# Varying a nanobody against an HPt domain-containing protein from Oceanospirillales

Our target: MLNMEMLRDFFGDEGEIREVLAQFVETTDSDIQQLEQAIEERDIGQIAELAHRIKGASQVIGAADLVRAVGELEADARTHDDHCFDELYAALAETYRHVSEEIQSL

Our starting nanobody, numbered sequentially like the target: EVQLVESGGGLVQPGGSLRLSCVGSGRTLFLHHSGWYRQAPGQEPEFLARIRKSSSTRYADSVKGRFTISRDLAKSTVYLQMDYLKPEDTAVYYCNALDISDMVLAWGQGTQVTVSS

Modelled complex:
């Protein structure tokens, strides 16, 4: 799930890669918790904002599957039709769990 | 929010030179990592060069020795000097900027470089 070639190309230094991945996990753990709460409260504006922020962070580390999963949630939040937050969040959370495990194994 | 604008692209003959510029607005680029990528039609984006907050640089092997990344902190601008251009360098060139502390990545919209007789 991580694009290690992109990370090595851009950052180059293994220490810097570990720092940016640690920052990603810290920031995204917090944003995921807030996103879960926003979904429980049906706060659509907050869902869109948090999804956008998680998408940006996922792009920094080149986590393409995570960008896709959270992008679908963001797009859903920005429509005026029936929402699929529970299903889209479940897919995002599963994807994030896999990315987090991959980061931990480095 | 960081906004980036590339300029300096155009048509150039093989062996020629171009200097691309990437101007940041909203936030200063000198506090962030910045890089250059290119994408030719039907190809995956290719990393070219990166300059760190510390000013240290890194280059892809395909352009090392021909391309030079630099910045002008007073102008919030990152440059890509491209020398000894080849037809294979034809692509849309994109700059980016990364703020690690806020986990924000911004891209420009790209500038076309065409190397042709």
């Amino acid at each position: 799930m991580l694009n290690m070639e992109m990370l090595r190309d851009f950052f180059g230094d293994e220490g810097e890669i570990r720092e940016v991945l640690a920052q990603f996990v810290e920031t995204t753990d917090s944003d995921i918790q807030q996103l879960e709460q926003a979904i429980e409260e049906r706060d659509i504006g907050q869902i869109a904002e948090l999804a956008h922020r998680i998408k940006g962070a996922s792009q920094v580390i080149g986590a393409a599957d995570l960008v896709r999963a959270v992008g679908e949630l963001e797009a859903d939040a920005r429509t005026h039709d029936d929402h699929c937050f529970d299903e889209l969040y479940a897919a995002l959370a599963e994807t994030y769990r896999h990315v987090s495990e991959e980061i931990q194994s480095l | 929010e960081v906004q980036l604008v590339e300029s300096g692209g155009g048509l150039v003959q093989p062996g020629g030179s171009l200097r691309l510029s990437c101007v940041g607005s909203g936030r200063t680029l000198f506090l962030h990592h910045s890089g250059w990528y290119r994408q030719a039609p039907g190809q995956e984006p290719e990393f070219l060069a990166r300059i760190r907050k510390s000013s240290s640089t890194r280059y892809a092997d395909s352009v090392k020795g021909r391309f030079t990344i630099s910045r002008d902190l007073a102008k919030s601008t990152v440059y890509l000097q491209m020398d000894y251009l080849k037809p294979e360098d034809t692509a849309v060139y994109y700059c980016n900027a990364l703020d690690i502390s806020d986990m924000v990545l911004a891209w420009g919209q790209g500038t076309q470089v065409t190397v042709s007789s």

Every structure and binding effect you will hear about came from computation, not experiment.

## L105I

Once L105I was made, the predicted interaction strengthened. In CDR3, Leu105 had rested against the target's Gln59 and Val60; isoleucine kept Val60 and traded Gln59 for Gly56. Its branching may have fitted this helix better. Nearby, the binder's Ser101 gained a backbone hydrogen bond to target Gln23. This became our baseline.

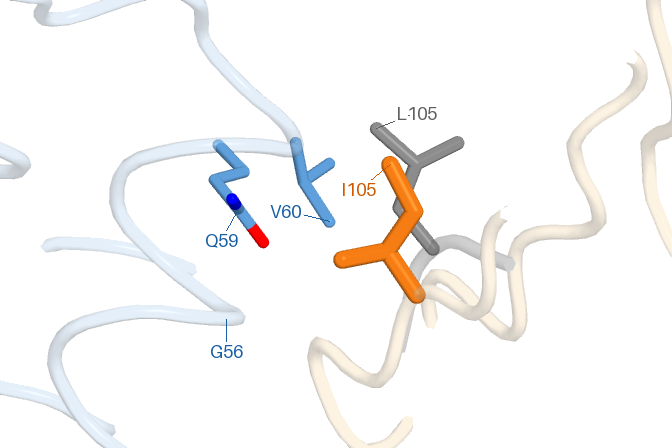
L105I beside target Gly56, Gln59 and Val60, with the old side chain gray, the new one orange and the target blue. In every panel, a dashed line is a polar contact in that particular model; a bond that most other predictions lack is treated as absent in the text.

## G35L/R52T

Incorporating G35L/R52T sharply reduced predicted affinity, so the baseline stood. In CDR1, Leu35 pressed against target Phe10, which glycine had only grazed, but the binder's His33 and Tyr37 lost that ring. In CDR2, threonine gave up Arg52's salt bridge to target Glu16 and its hydrogen bond to the Phe11 backbone. Crowding, lost polar contacts or both could have been responsible.

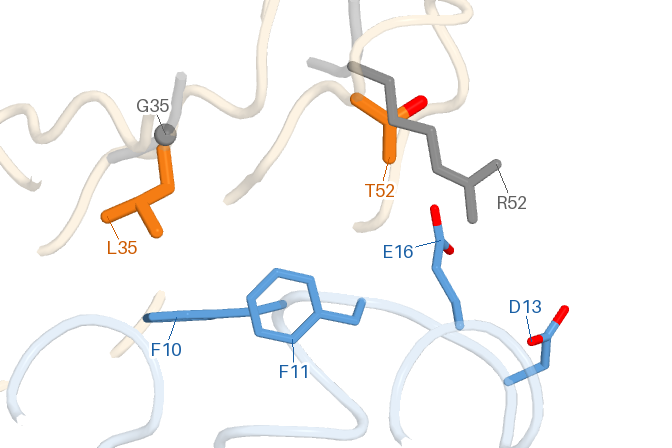
G35L/R52T with target Phe10, Phe11, Asp13 and Glu16.

## L98S

Relative to the baseline, L98S seemed to strongly disfavor the modelled complex, and was dropped. Leu98, in CDR3, had lain against the target's Phe10 and Val60. With serine, no reliable binding arrangement emerged. A small polar group presumably could not cover that greasy patch.

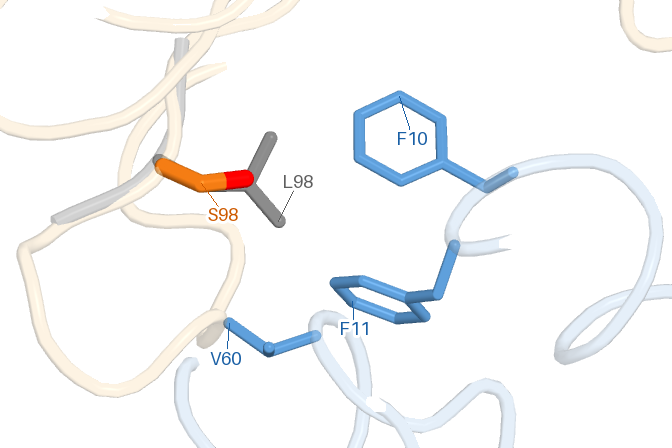
L98S laid onto the earlier pose, with target Phe10, Phe11 and Val60.

## S34Y

S34Y against the baseline: far weaker predicted binding, and we left it behind. Ser34, in CDR1, had only brushed target Phe10, yet with tyrosine the complex could not be placed with confidence. So faint a contact doesn't explain this; perhaps the bulky ring disturbed the nanobody itself.

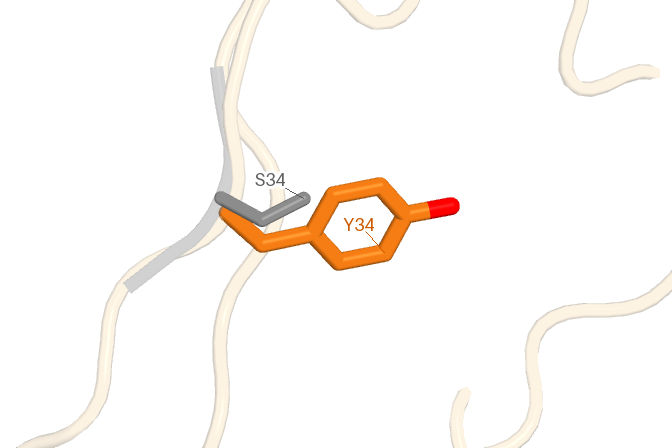
S34Y laid onto the earlier pose, with no target residue close enough to show.

## S34D/G35N

With S34D/G35N, predicted binding was about preserved, and the baseline stayed. Both CDR1 positions lost their faint touch on target Phe10, and the nanobody shifted. Its His33 lost a hydrogen bond to target Glu16, while its Arg52 gained bonds to the target backbone at Asp9 and Phe10. Those exchanges may have balanced out.

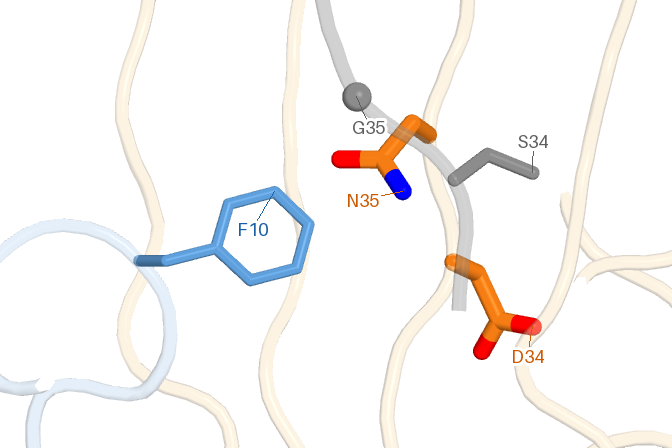
S34D/G35N near target Phe10.

## H33Y/I100T

Benchmarked against the baseline, H33Y/I100T ranked higher for predicted binding and replaced it. In CDR1, His33 had touched target Phe10 and hydrogen-bonded to Glu16. Tyrosine did both and also lay against Phe11 and Glu16. In CDR3, Thr100 kept isoleucine's contacts with target Phe11 and Val20. A larger ring with a polar tip plausibly suited this mixed surface, though we can't divide the credit between the changes.

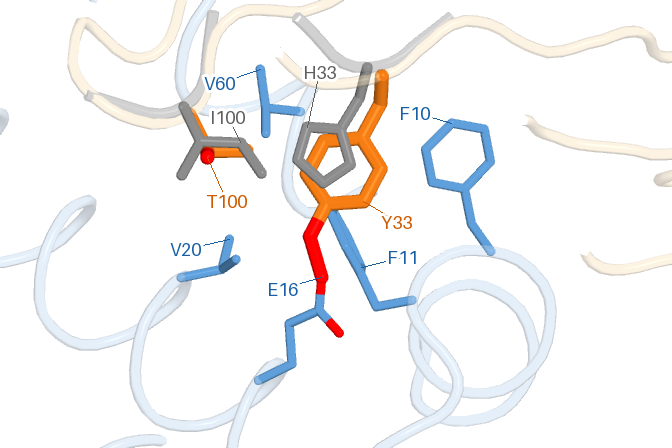
H33Y/I100T among target Phe10, Phe11, Glu16, Val20 and Val60.

## S101D

After S101D, the predicted interaction was much the same, so we kept serine. This CDR3 position hydrogen-bonded to target Gln23 both before and after. Notice that the bond came from the binder's backbone, which probably explains why the side chain mattered little.

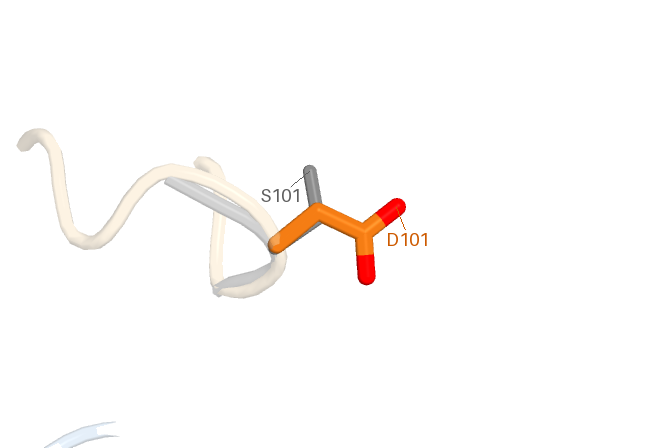
S101D, with no target residue near enough to draw.

## R52H

Introducing R52H hardly altered predicted affinity, and arginine stayed. In CDR2, the shorter histidine only skimmed target Glu16, losing Arg52's salt bridge. But the binder's Arg50 formed one instead, so a neighboring positive charge apparently compensated.

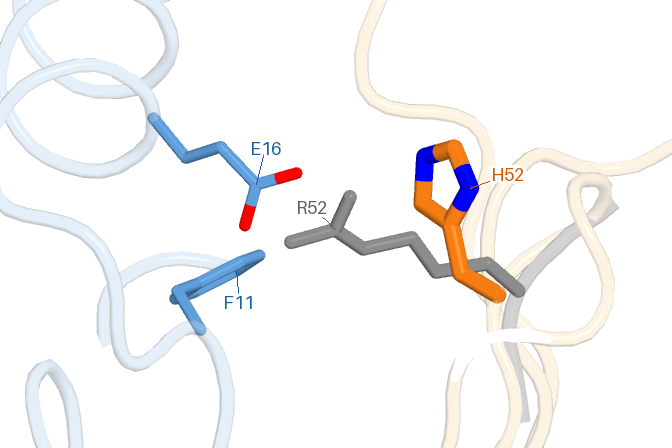
R52H beside target Phe11 and Glu16.

## L98V/S101K

Compared with the baseline, L98V/S101K appeared to favor the modelled complex, and we carried both CDR3 changes forward. Leu98 had contacted target Phe10 and Phe11; valine contacted Phe10 and Val60, while the binder's Asn96 also reached Phe10. Lys101 retained the backbone bond to target Gln23. A smaller but still hydrophobic residue may have let the loop settle better, though neither change was tested alone.

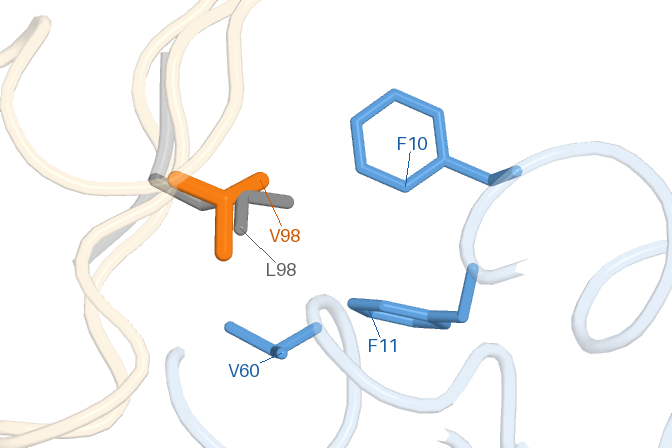
L98V with target Phe10, Phe11 and Val60.

## H32S/V104T

H32S/V104T versus the baseline: about equivalent in predicted binding, and not adopted. Neither histidine nor serine at CDR1 position 32 engaged the target consistently. In CDR3, threonine, like Val104 before it, only grazed target Val60. There was probably little to gain or lose.

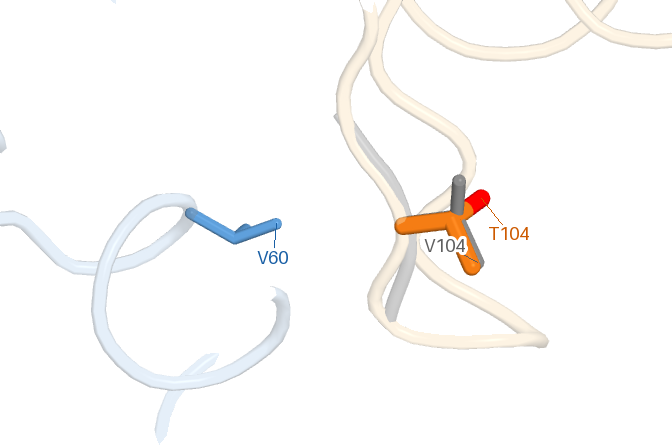
V104T, from the H32S/V104T variant, near target Val60.

## V104T

With V104T alone, predicted binding was again preserved, and the baseline held. The glancing contact with target Val60 persisted, so this spot apparently tolerated a hydroxyl in place of a methyl. By comparison, H32S seemed to have contributed little.

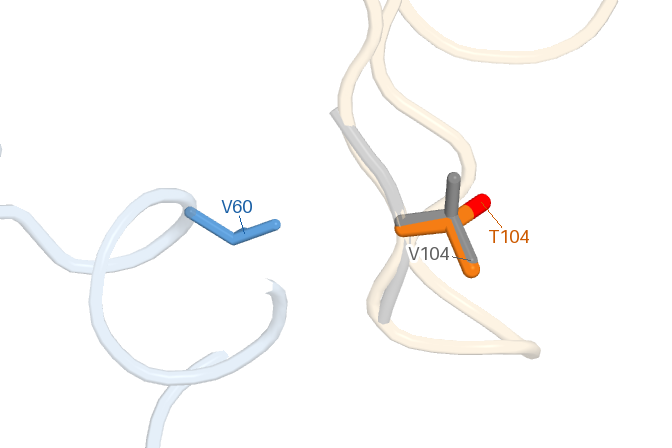
V104T on its own, near target Val60.

## S34T/N96Q

Measured against the baseline's prediction, S34T/N96Q ranked lower for binding and was set aside. In CDR3, Asn96 had sat against target Phe10, but the longer glutamine scarcely reached it. In CDR1, threonine lost Ser34's faint contact with the same ring. A looser fit around Phe10 was a plausible cause, though either change could have been to blame.

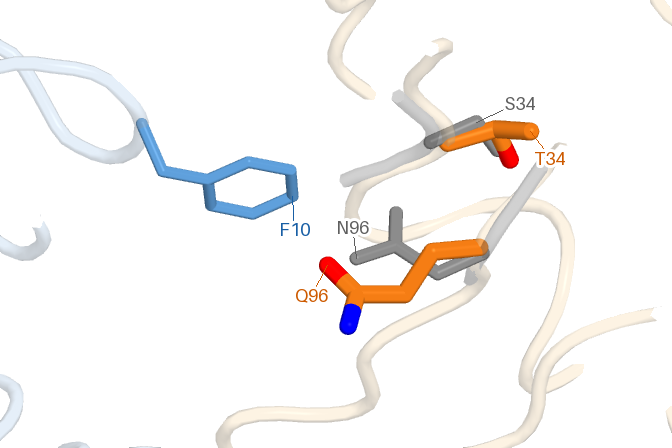
S34T/N96Q around target Phe10.

## L31D

Once L31D was in place, the predicted interaction stayed about level, and we retained leucine. Neither residue at this CDR1 position had lasting contact with the target, which probably explains why swapping a hydrophobic group for a charge cost so little.

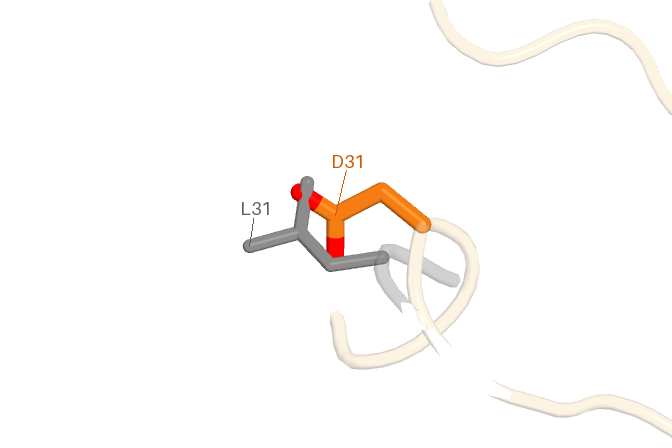
L31D, with no target residue close enough to appear.

## S54G/D99N

Incorporating S54G/D99N left predicted affinity essentially unchanged, along with the baseline. One change removed a CDR2 side chain, the other a CDR3 charge. Neither position held on to the target before or after, so both likely lay outside the working interface.

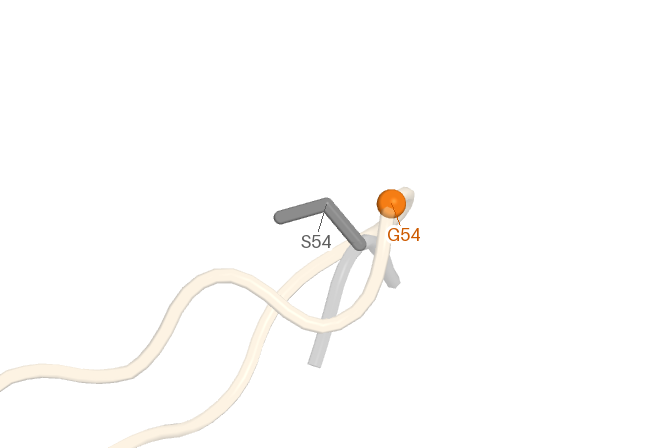
S54G, with no target residue within drawing range.

## M103L/I105D

Relative to the baseline, M103L/I105D seemed to heavily disfavor the modelled complex, and was discarded. In CDR3, Met103 had nestled among target Gln23, Phe24, Ala57 and Val60; leucine exchanged Phe24 for Thr27. Asp105 kept isoleucine's neighbors, target Gln59 and Val60, but put a charge against a hydrophobic side chain. The binder's Lys101 also lost its bond to target Gln23. Poorer shape and an ill-placed charge could each have contributed.

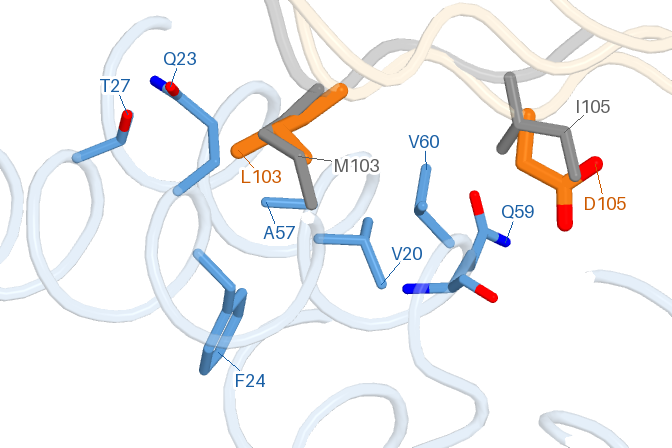
M103L/I105D with target Gln23, Phe24, Thr27, Ala57, Gln59 and Val60.

## Y33S/R58I

Y33S/R58I against the baseline: far weaker predicted binding, so it was not kept. Tyr33, in CDR1, had engaged target Phe10, Phe11 and Glu16. Arg58, in CDR2, had hydrogen-bonded to the target backbone at Arg8 and Asp9. Now the nanobody moved, with Ser33 meeting target Asp82 and Ile58 meeting Cys84 and Leu88. Removing the ring and the hydrogen-bond donor together probably unmoored it.

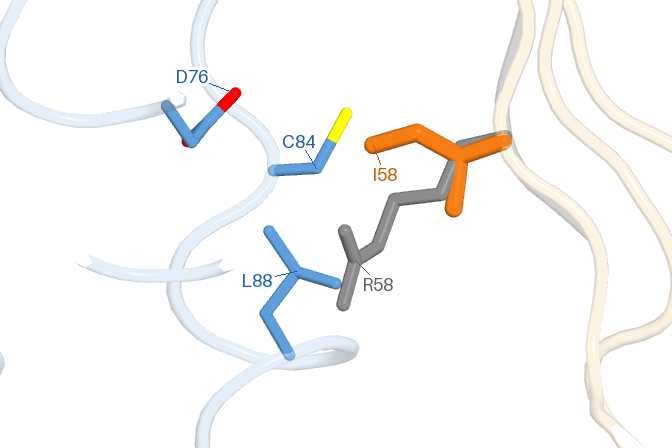
R58I, with the old binder laid onto the new pose, near target Asp76, Cys84 and Leu88.

## What the target wants from a binder

The best design combined H33Y, L98V, I100T, S101K and L105I. It was predicted to bind far better than the start, through a confidently modelled interface.

Its sequence: EVQLVESGGGLVQPGGSLRLSCVGSGRTLFLHYSGWYRQAPGQEPEFLARIRKSSSTRYADSVKGRFTISRDLAKSTVYLQMDYLKPEDTAVYYCNAVDTKDMVIAWGQGTQVTVSS

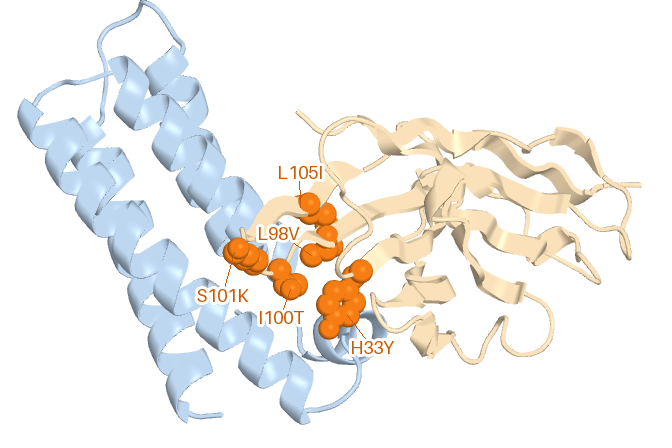
The final complex, with the target pale blue, the binder pale orange and the changed side chains as orange spheres.

So what did the predictions favor? First, a close fit around target Phe10, supplied by the binder's Tyr33, Asn96 and Val98 and the framework aromatics Tyr37 and Phe47. Position 33 did well with a ring that could also hydrogen-bond to target Glu16, and position 98 with a hydrophobic side chain.

Second, they favored arginines in CDR2. The binder's Arg50 and Arg58 bonded to the target backbone from Arg8 to Phe11, and its Arg52 paired with target Glu16, a role Arg50 could take over.

Third, they favored largely nonpolar CDR3 contacts with the target's helices: the binder's Met103 against Phe24, Ala57 and Val60, its Ile105 against Val60, and its Thr100 against Val20. Binder position 101 worked through its backbone, while 31, 32, 54, 99 and 104 tolerated the changes tried.

The clearest things to avoid were serine at binder position 98 and a bulky ring at 34. The predictions also discouraged G35L/R52T, M103L/I105D, Y33S/R58I and, less severely, S34T/N96Q, though we saw those only as pairs.